Scientist: How does a small helical binder grip a surface where greasy side chains lie among charged ones, so that burying the first risks leaving the second without water or a partner? Our target is a C2 domain-containing protein from Trichonephila, possibly just one domain of it.

Target sequence: MGRIFFVVYYENQEEKLHLFIKEVAFIQGRTGVTKIRNPFIRIYLLPQGKIFATTKVHFETLSPEYNEKFSEKILYHELEKTFLRFLLCDKMDDETYVSFGHVTVPLTEKNMRRNKMTWRDFERH

Starting minibinder: GPERLSEEEIAELFAELEEAVKPISALSKEGKEREKARLRALAAERGFGSPSDQREFDEVFDALLEAAERERRRAQ

Folding the sequences together gives this model.
Amino acid sequence: MGRIFFVVYYENQEEKLHLFIKEVAFIQGRTGVTKIRNPFIRIYLLPQGKIFATTKVHFETLSPEYNEKFSEKILYHELEKTFLRFLLCDKMDDETYVSFGHVTVPLTEKNMRRNKMTWRDFERH
Amino acid sequence: GPERLSEEEIAELFAELEEAVKPISALSKEGKEREKARLRALAAERGFGSPSDQREFDEVFDALLEAAERERRRAQ
């Protein structure tokens, strides 16, 4: 699967949800001839169903280090009913990718701390 | 068996759950548990039935129900 290391927190002054994606470790390689992947992360806000962010593609690695920051305005009371859904994706060529792992994180106070790196394991599709 | 739900279908499921928990939030503890189990089974029939999906369902349902309960209290 893979383990995503990230920080998520809410900034009250600007009413922004902030996400820092540090890295994904222990990515499971492809089956078949080519075992190495070109991993990137797609991030959705649910249930709204909109994309929050997409990371850059890292090529030929099973342990990409992204160090990417994202933010978006969201009202505080809407956070209670919002989820971050991470999709672990593999770029196959310039035009296609496959998603092979997922994890959903409720935006609760216990899951959001400004200075707390946390991690979740991707579940296989 | 059914293929994995698309991300669009999962977003639709979560949106349906958000609406469904509103009336459920007014039920007794027993009623809430019964509705949770019923909706979990329906999600599984629609293709959200792997062990991982079912754990996500429980986490999502509980968070949405708690939010609906807070909203109900604010309206009072």

Colleague: The site is largely a face of strands, where the target's Leu46 and Phe83 lie alongside Arg85 and Arg120. The binder meets it mainly with helices 1 and 3. All structures here are predicted, and every binding outcome is computed from them rather than measured.

Scientist: Each candidate builds on the best design so far, the parent. What happens with R4T and S52Y?

Colleague: Predicted affinity falls sharply. In the parent, binder Arg4 rests against target His125, while binder Ser52 hydrogen-bonds to target His102 and touches Glu123. The candidate has no reliable placement. Tyrosine may be too bulky there, but either substitution could be responsible.

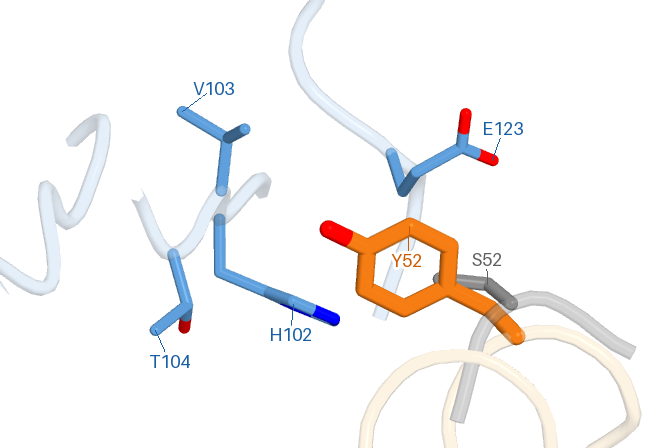
S52Y, with the old side chain gray, the new one orange, and target His102, Thr104 and Glu123 blue. The close-ups each come from a single predicted structure, whose polar contacts are dashed; a bond that most other predictions lack is treated as absent in the text.

Scientist: And L64S alone?

Colleague: It is predicted to bind far worse. Leu64, on binder helix 3, lies against target Lys81 and Phe83. With serine the docking becomes uncertain, probably because a small polar group cannot cover that nonpolar surface.

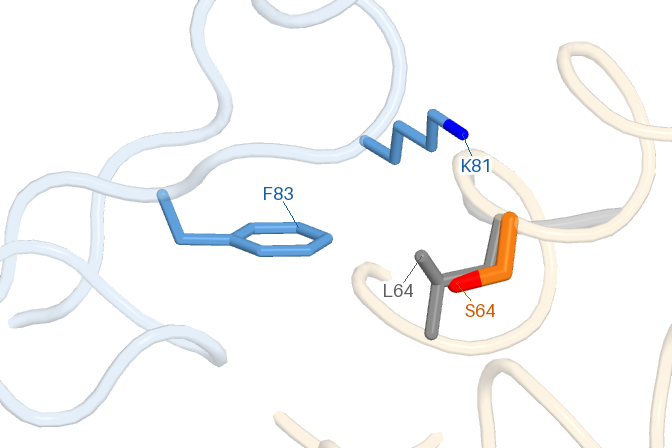
L64S laid onto the parent's pose, beside target Lys81 and Phe83.

Scientist: What about A15E with S52E?

Colleague: Computed binding goes down steeply. Binder Ala15 only grazes target Pro47, and binder Ser52 sits against target Glu123. Glutamate at 52 might repel that acid, though without a dependable structure or separate substitutions, this remains a guess.

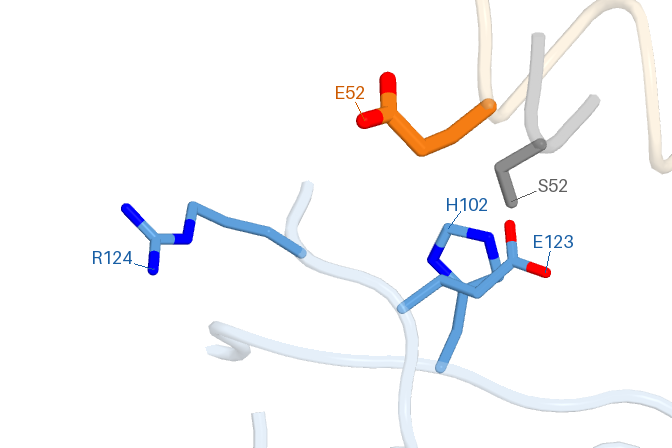
S52E near target His102, Glu123 and Arg124.

Scientist: How does V60I fare?

Colleague: It comes out about level in the prediction, so the parent stays. Valine and isoleucine both contact target Phe83 from helix 3, suggesting that an extra carbon fits but adds little.

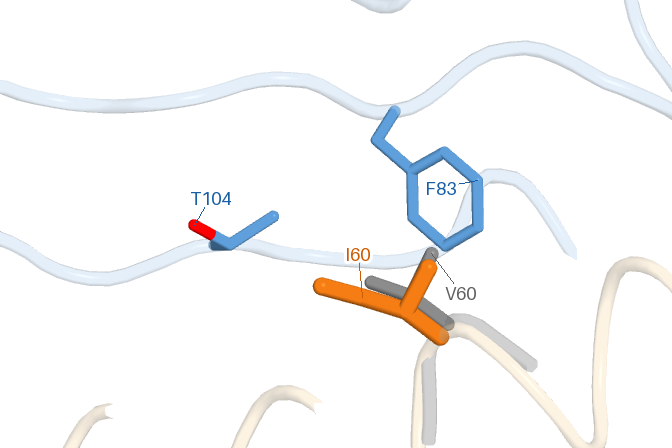
V60I beside target Phe83 and Thr104.

Scientist: E18K together with L64G?

Colleague: That candidate comes out far behind in the prediction, with no settled binding mode. Binder Glu18 forms a salt bridge with target Lys81, which lysine cannot preserve. Glycine removes the binder's Leu64 side chain and may also loosen its helix.

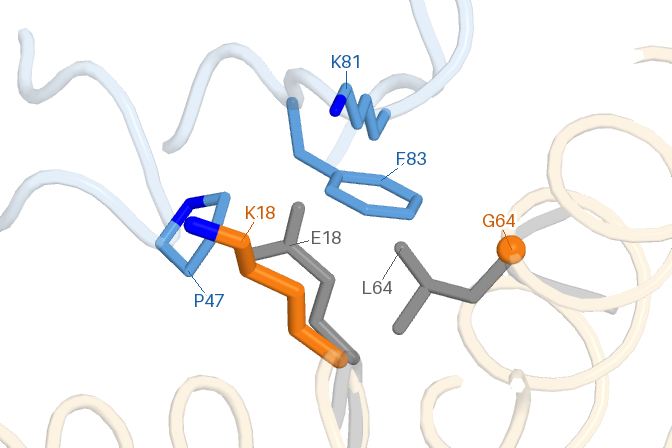
E18K and L64G on the parent's pose, with target Pro47, Lys81 and Phe83.

Scientist: What does R55Q do?

Colleague: Predicted affinity falls a long way. Arg55, on binder helix 3, pairs with target Glu123, and the glutamine version cannot be placed with confidence. Glutamine can hydrogen-bond but is neutral, so the positive charge probably matters.

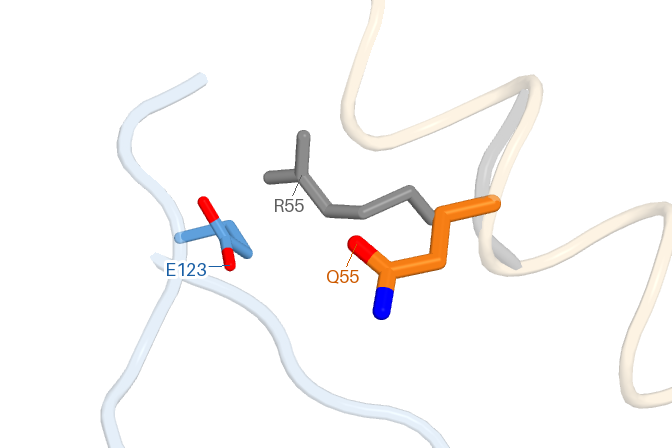
R55Q overlaid on the parent's pose, near target Glu123.

Scientist: And F14V with S52T?

Colleague: The pair is predicted to bind much worse. Phe14, on binder helix 1, nestles against target Leu46, Pro47 and Phe83. Valine probably cannot span that patch, but threonine also adds a branch near target His102, and the uncertain structure cannot separate their effects.

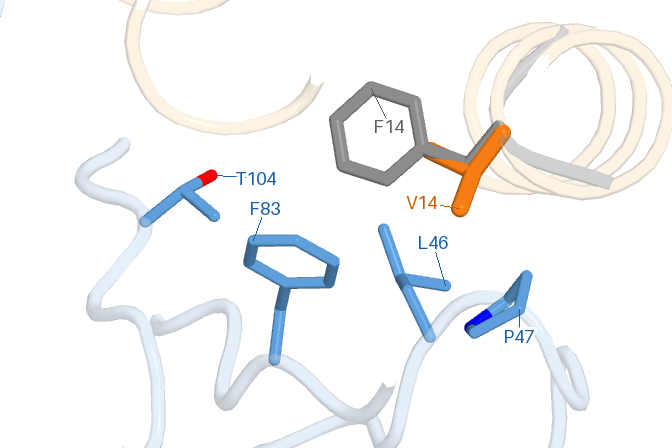
F14V on the parent's pose, with target Leu46, Pro47 and Phe83.

Scientist: What about F14N by itself?

Colleague: Computed binding goes far down, and no convincing complex emerges. This isolates binder position 14: a shorter, polar amide seems a poor replacement for an aromatic ring against that hydrophobic patch.

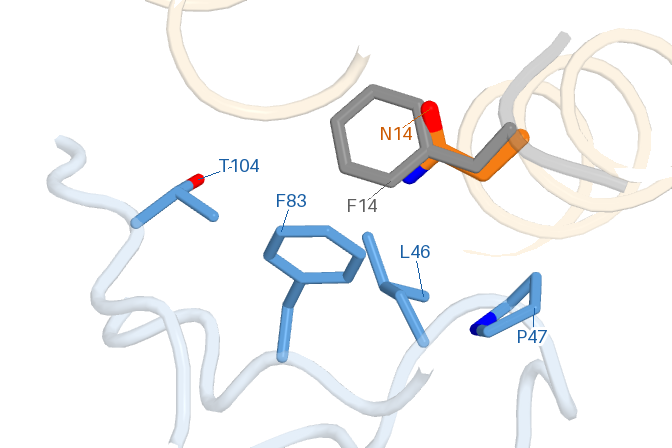
F14N on the parent's pose, facing target Leu46, Pro47 and Phe83.

Scientist: How about E56T and A67K?

Colleague: They come out well behind in the prediction, by a large margin. Binder Glu56 forms a salt bridge with target Arg85 and a hydrogen bond with Thr104, while binder Ala67 touches target Glu80. The new arrangement is unresolved. Threonine cannot keep the salt bridge, although crowding by lysine could also contribute.

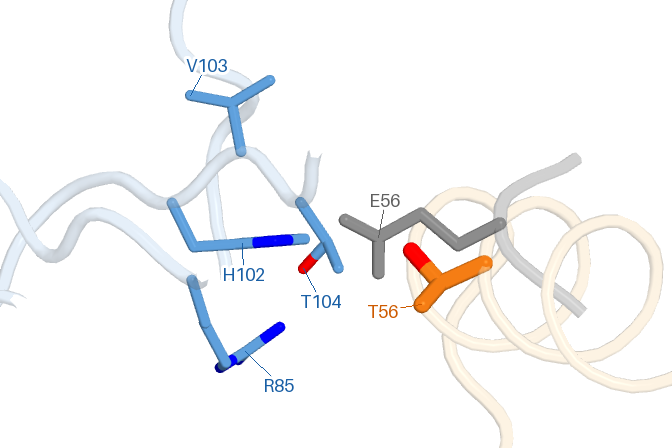
E56T among target Arg85, His102 and Thr104.

Scientist: What happens with A15R and E18V?

Colleague: Predicted affinity rises greatly, and this becomes the parent. Where alanine only brushes target Pro47, binder Arg15 lies against it and hydrogen-bonds to its backbone. Binder Val18 gives up the salt bridge to target Lys81 and only skims that residue and Pro47. Arginine's reach to a backbone carbonyl is a plausible explanation, but the credit belongs to the pair.

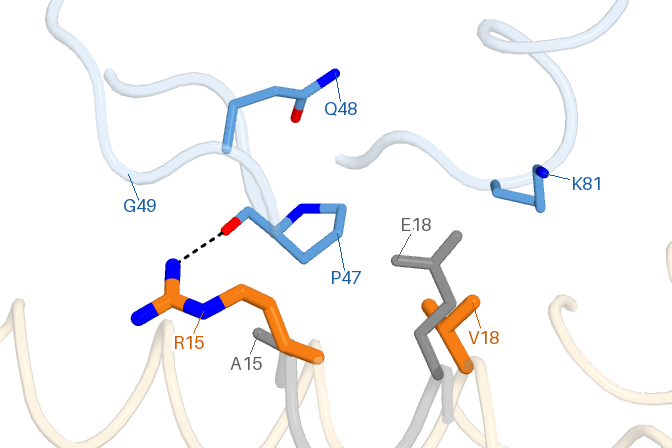
A15R and E18V with target Pro47, Gln48, Gly49 and Lys81.

Scientist: From that parent, E7L with L64E?

Colleague: It is predicted to bind far worse, with no trustworthy pose. Binder Glu7 touches target Leu87 and pairs with Arg85, a charge interaction leucine cannot make. Glutamate at binder position 64 would meanwhile put a charge against target Phe83. Either could be costly.

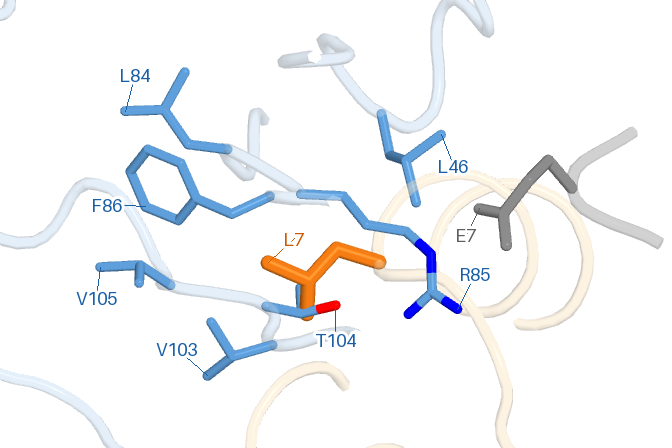
E7L on the parent's pose, with target Leu46, Arg85 and Thr104.

Scientist: And E30A?

Colleague: Computed binding is essentially unchanged, and the substitution is not kept. At this position in binder helix 2, neither side chain makes lasting contact with the target.

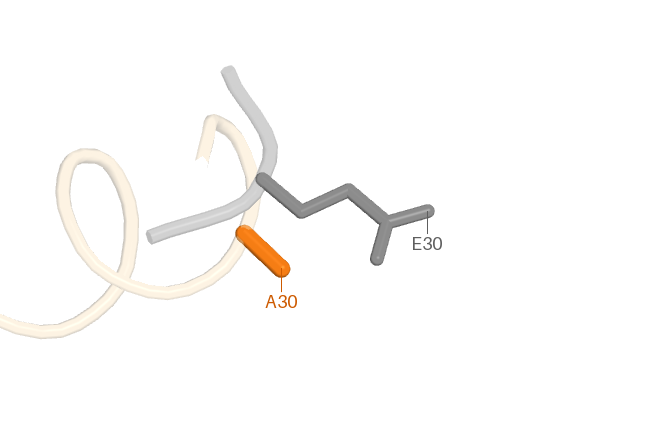
E30A, with no target residue close enough to draw.

Scientist: What about V60L with L64E?

Colleague: Predicted affinity falls heavily. Binder Val60 and Leu64 both lean on target Phe83, and their replacements cannot be reliably located. The result fits a need for nonpolar bulk at 64, but leaves the effect of leucine at 60 unknown.

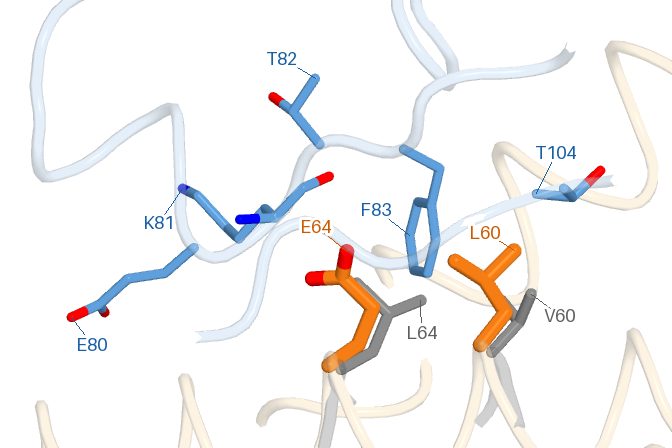
V60L and L64E on the parent's pose, near target Lys81, Phe83 and Thr104.

Scientist: How does E7D do?

Colleague: It comes out behind in the prediction. Binder Asp7 touches target Tyr44 but loses glutamate's contact with Leu87 and its salt bridge to Arg85. The charge is the same, so the shorter reach is the likely problem.

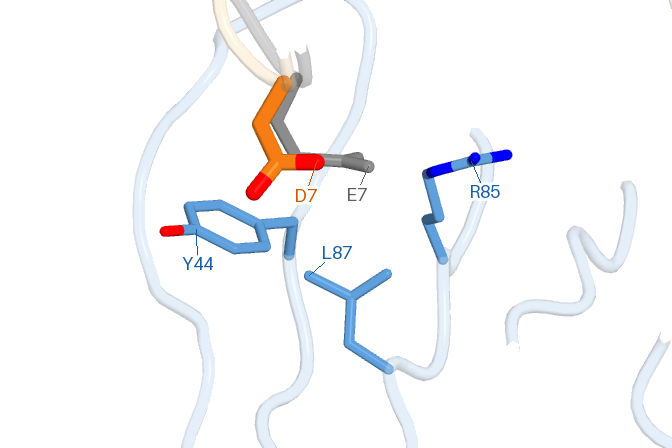
E7D beside target Tyr44, Arg85 and Leu87.

Scientist: S52R together with E71W?

Colleague: Computed binding goes down. In this parent, binder Ser52 simply touches target Glu123. Arginine adds a salt bridge there, but also approaches the like charge of target Arg124. Binder Glu71 scarcely reaches target Lys81, whereas tryptophan meets target His77 and hydrogen-bonds to Glu80. Repulsion may outweigh the added contacts, though neither substitution is isolated.

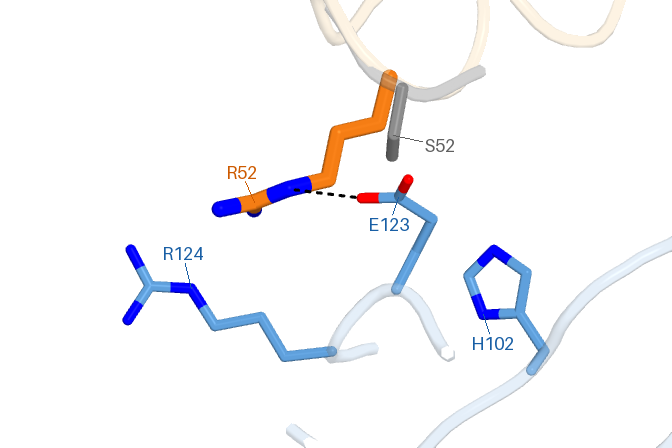
S52R with target His102, Glu123 and Arg124.

Scientist: What does F48Y do?

Colleague: It is predicted to bind better and becomes the parent. Neither ring at this binder loop position steadily touches the target. Elsewhere, binder Glu56 gains a hydrogen bond to the backbone of target Thr104. A subtle shift of helix 3 is conceivable, but the local contacts do not explain the gain.

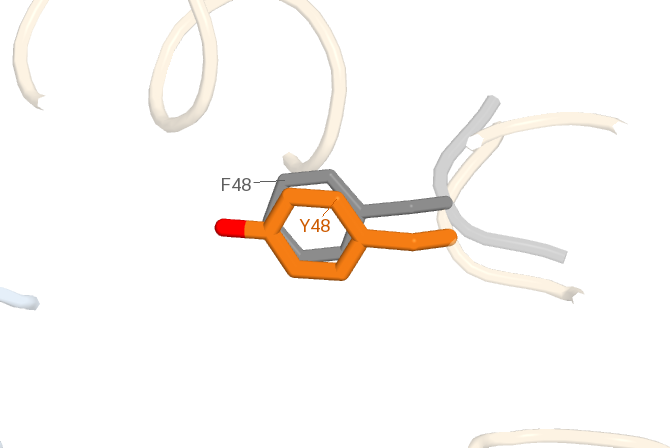
F48Y, with no target residue near enough to show.

Scientist: And E56L with E59Y?

Colleague: Predicted affinity falls sharply. Binder Leu56 has no steady partner, losing glutamate's bonds to target Arg85 and Thr104. Binder Tyr59 still touches target Pro106 but forfeits the salt bridge to Arg120. Binder Arg4 also loses a hydrogen bond to target His125, and binder Ser52 and Ala63 lose contacts, suggesting that the disturbance spreads along the interface.

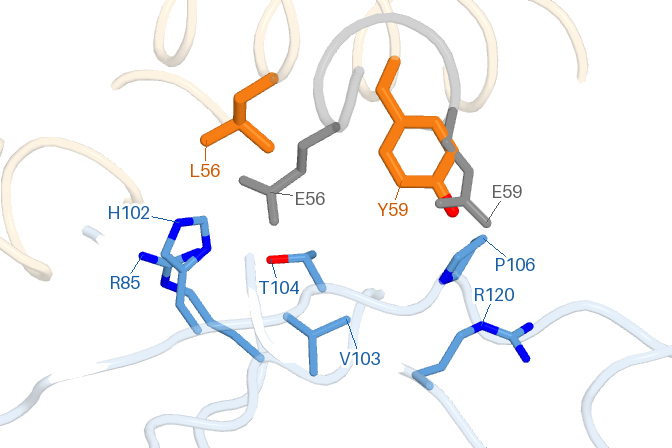
E56L and E59Y with target Arg85, Thr104, Pro106 and Arg120.

Scientist: Which design is best overall?

Colleague: The one carrying A15R, E18V and F48Y. It is predicted to bind far better than the start, with a confidently modelled interface.

Final sequence: GPERLSEEEIAELFRELVEAVKPISALSKEGKEREKARLRALAAERGYGSPSDQREFDEVFDALLEAAERERRRAQ

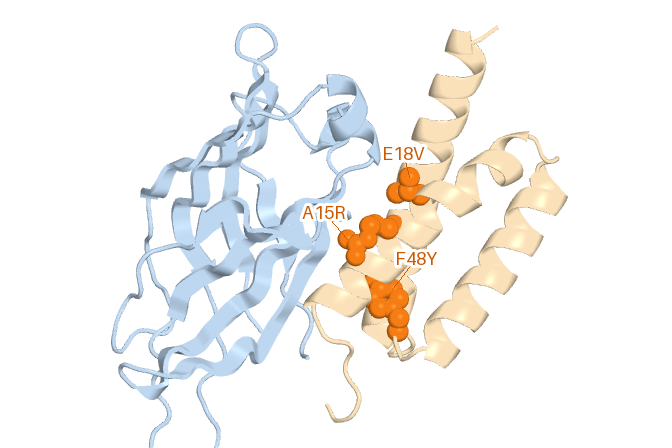
The final complex, with the target pale blue, the binder pale orange, and side chains that differ from the start as orange spheres.

Scientist: So what does this target want from a binder?

Colleague: The predictions favor a hydrophobic centre: an aromatic ring at binder position 14 against target Leu46, Pro47 and Phe83, with leucine at 64 and valine or isoleucine at 60 also covering Phe83.

Around it, they favor complementary charges with enough reach. Binder Glu7 and Glu56 meet target Arg85, and binder Arg55 meets target Glu123. Single substitutions support positions 7 and 55, while the evidence for Glu56, and for binder Glu59 against target Arg120, comes from paired changes. Binder Arg70 and Arg74 pair with target Glu80 but remain untested. Arg15 with Val18 is favored as a combination in the binder, as is Tyr48 outside the contact surface.

The predictions argue against small polar residues at binder positions 14 and 64, shortening the acid at 7, and neutralizing 55. Serine remains the safest choice at 52, although every replacement there comes with another substitution.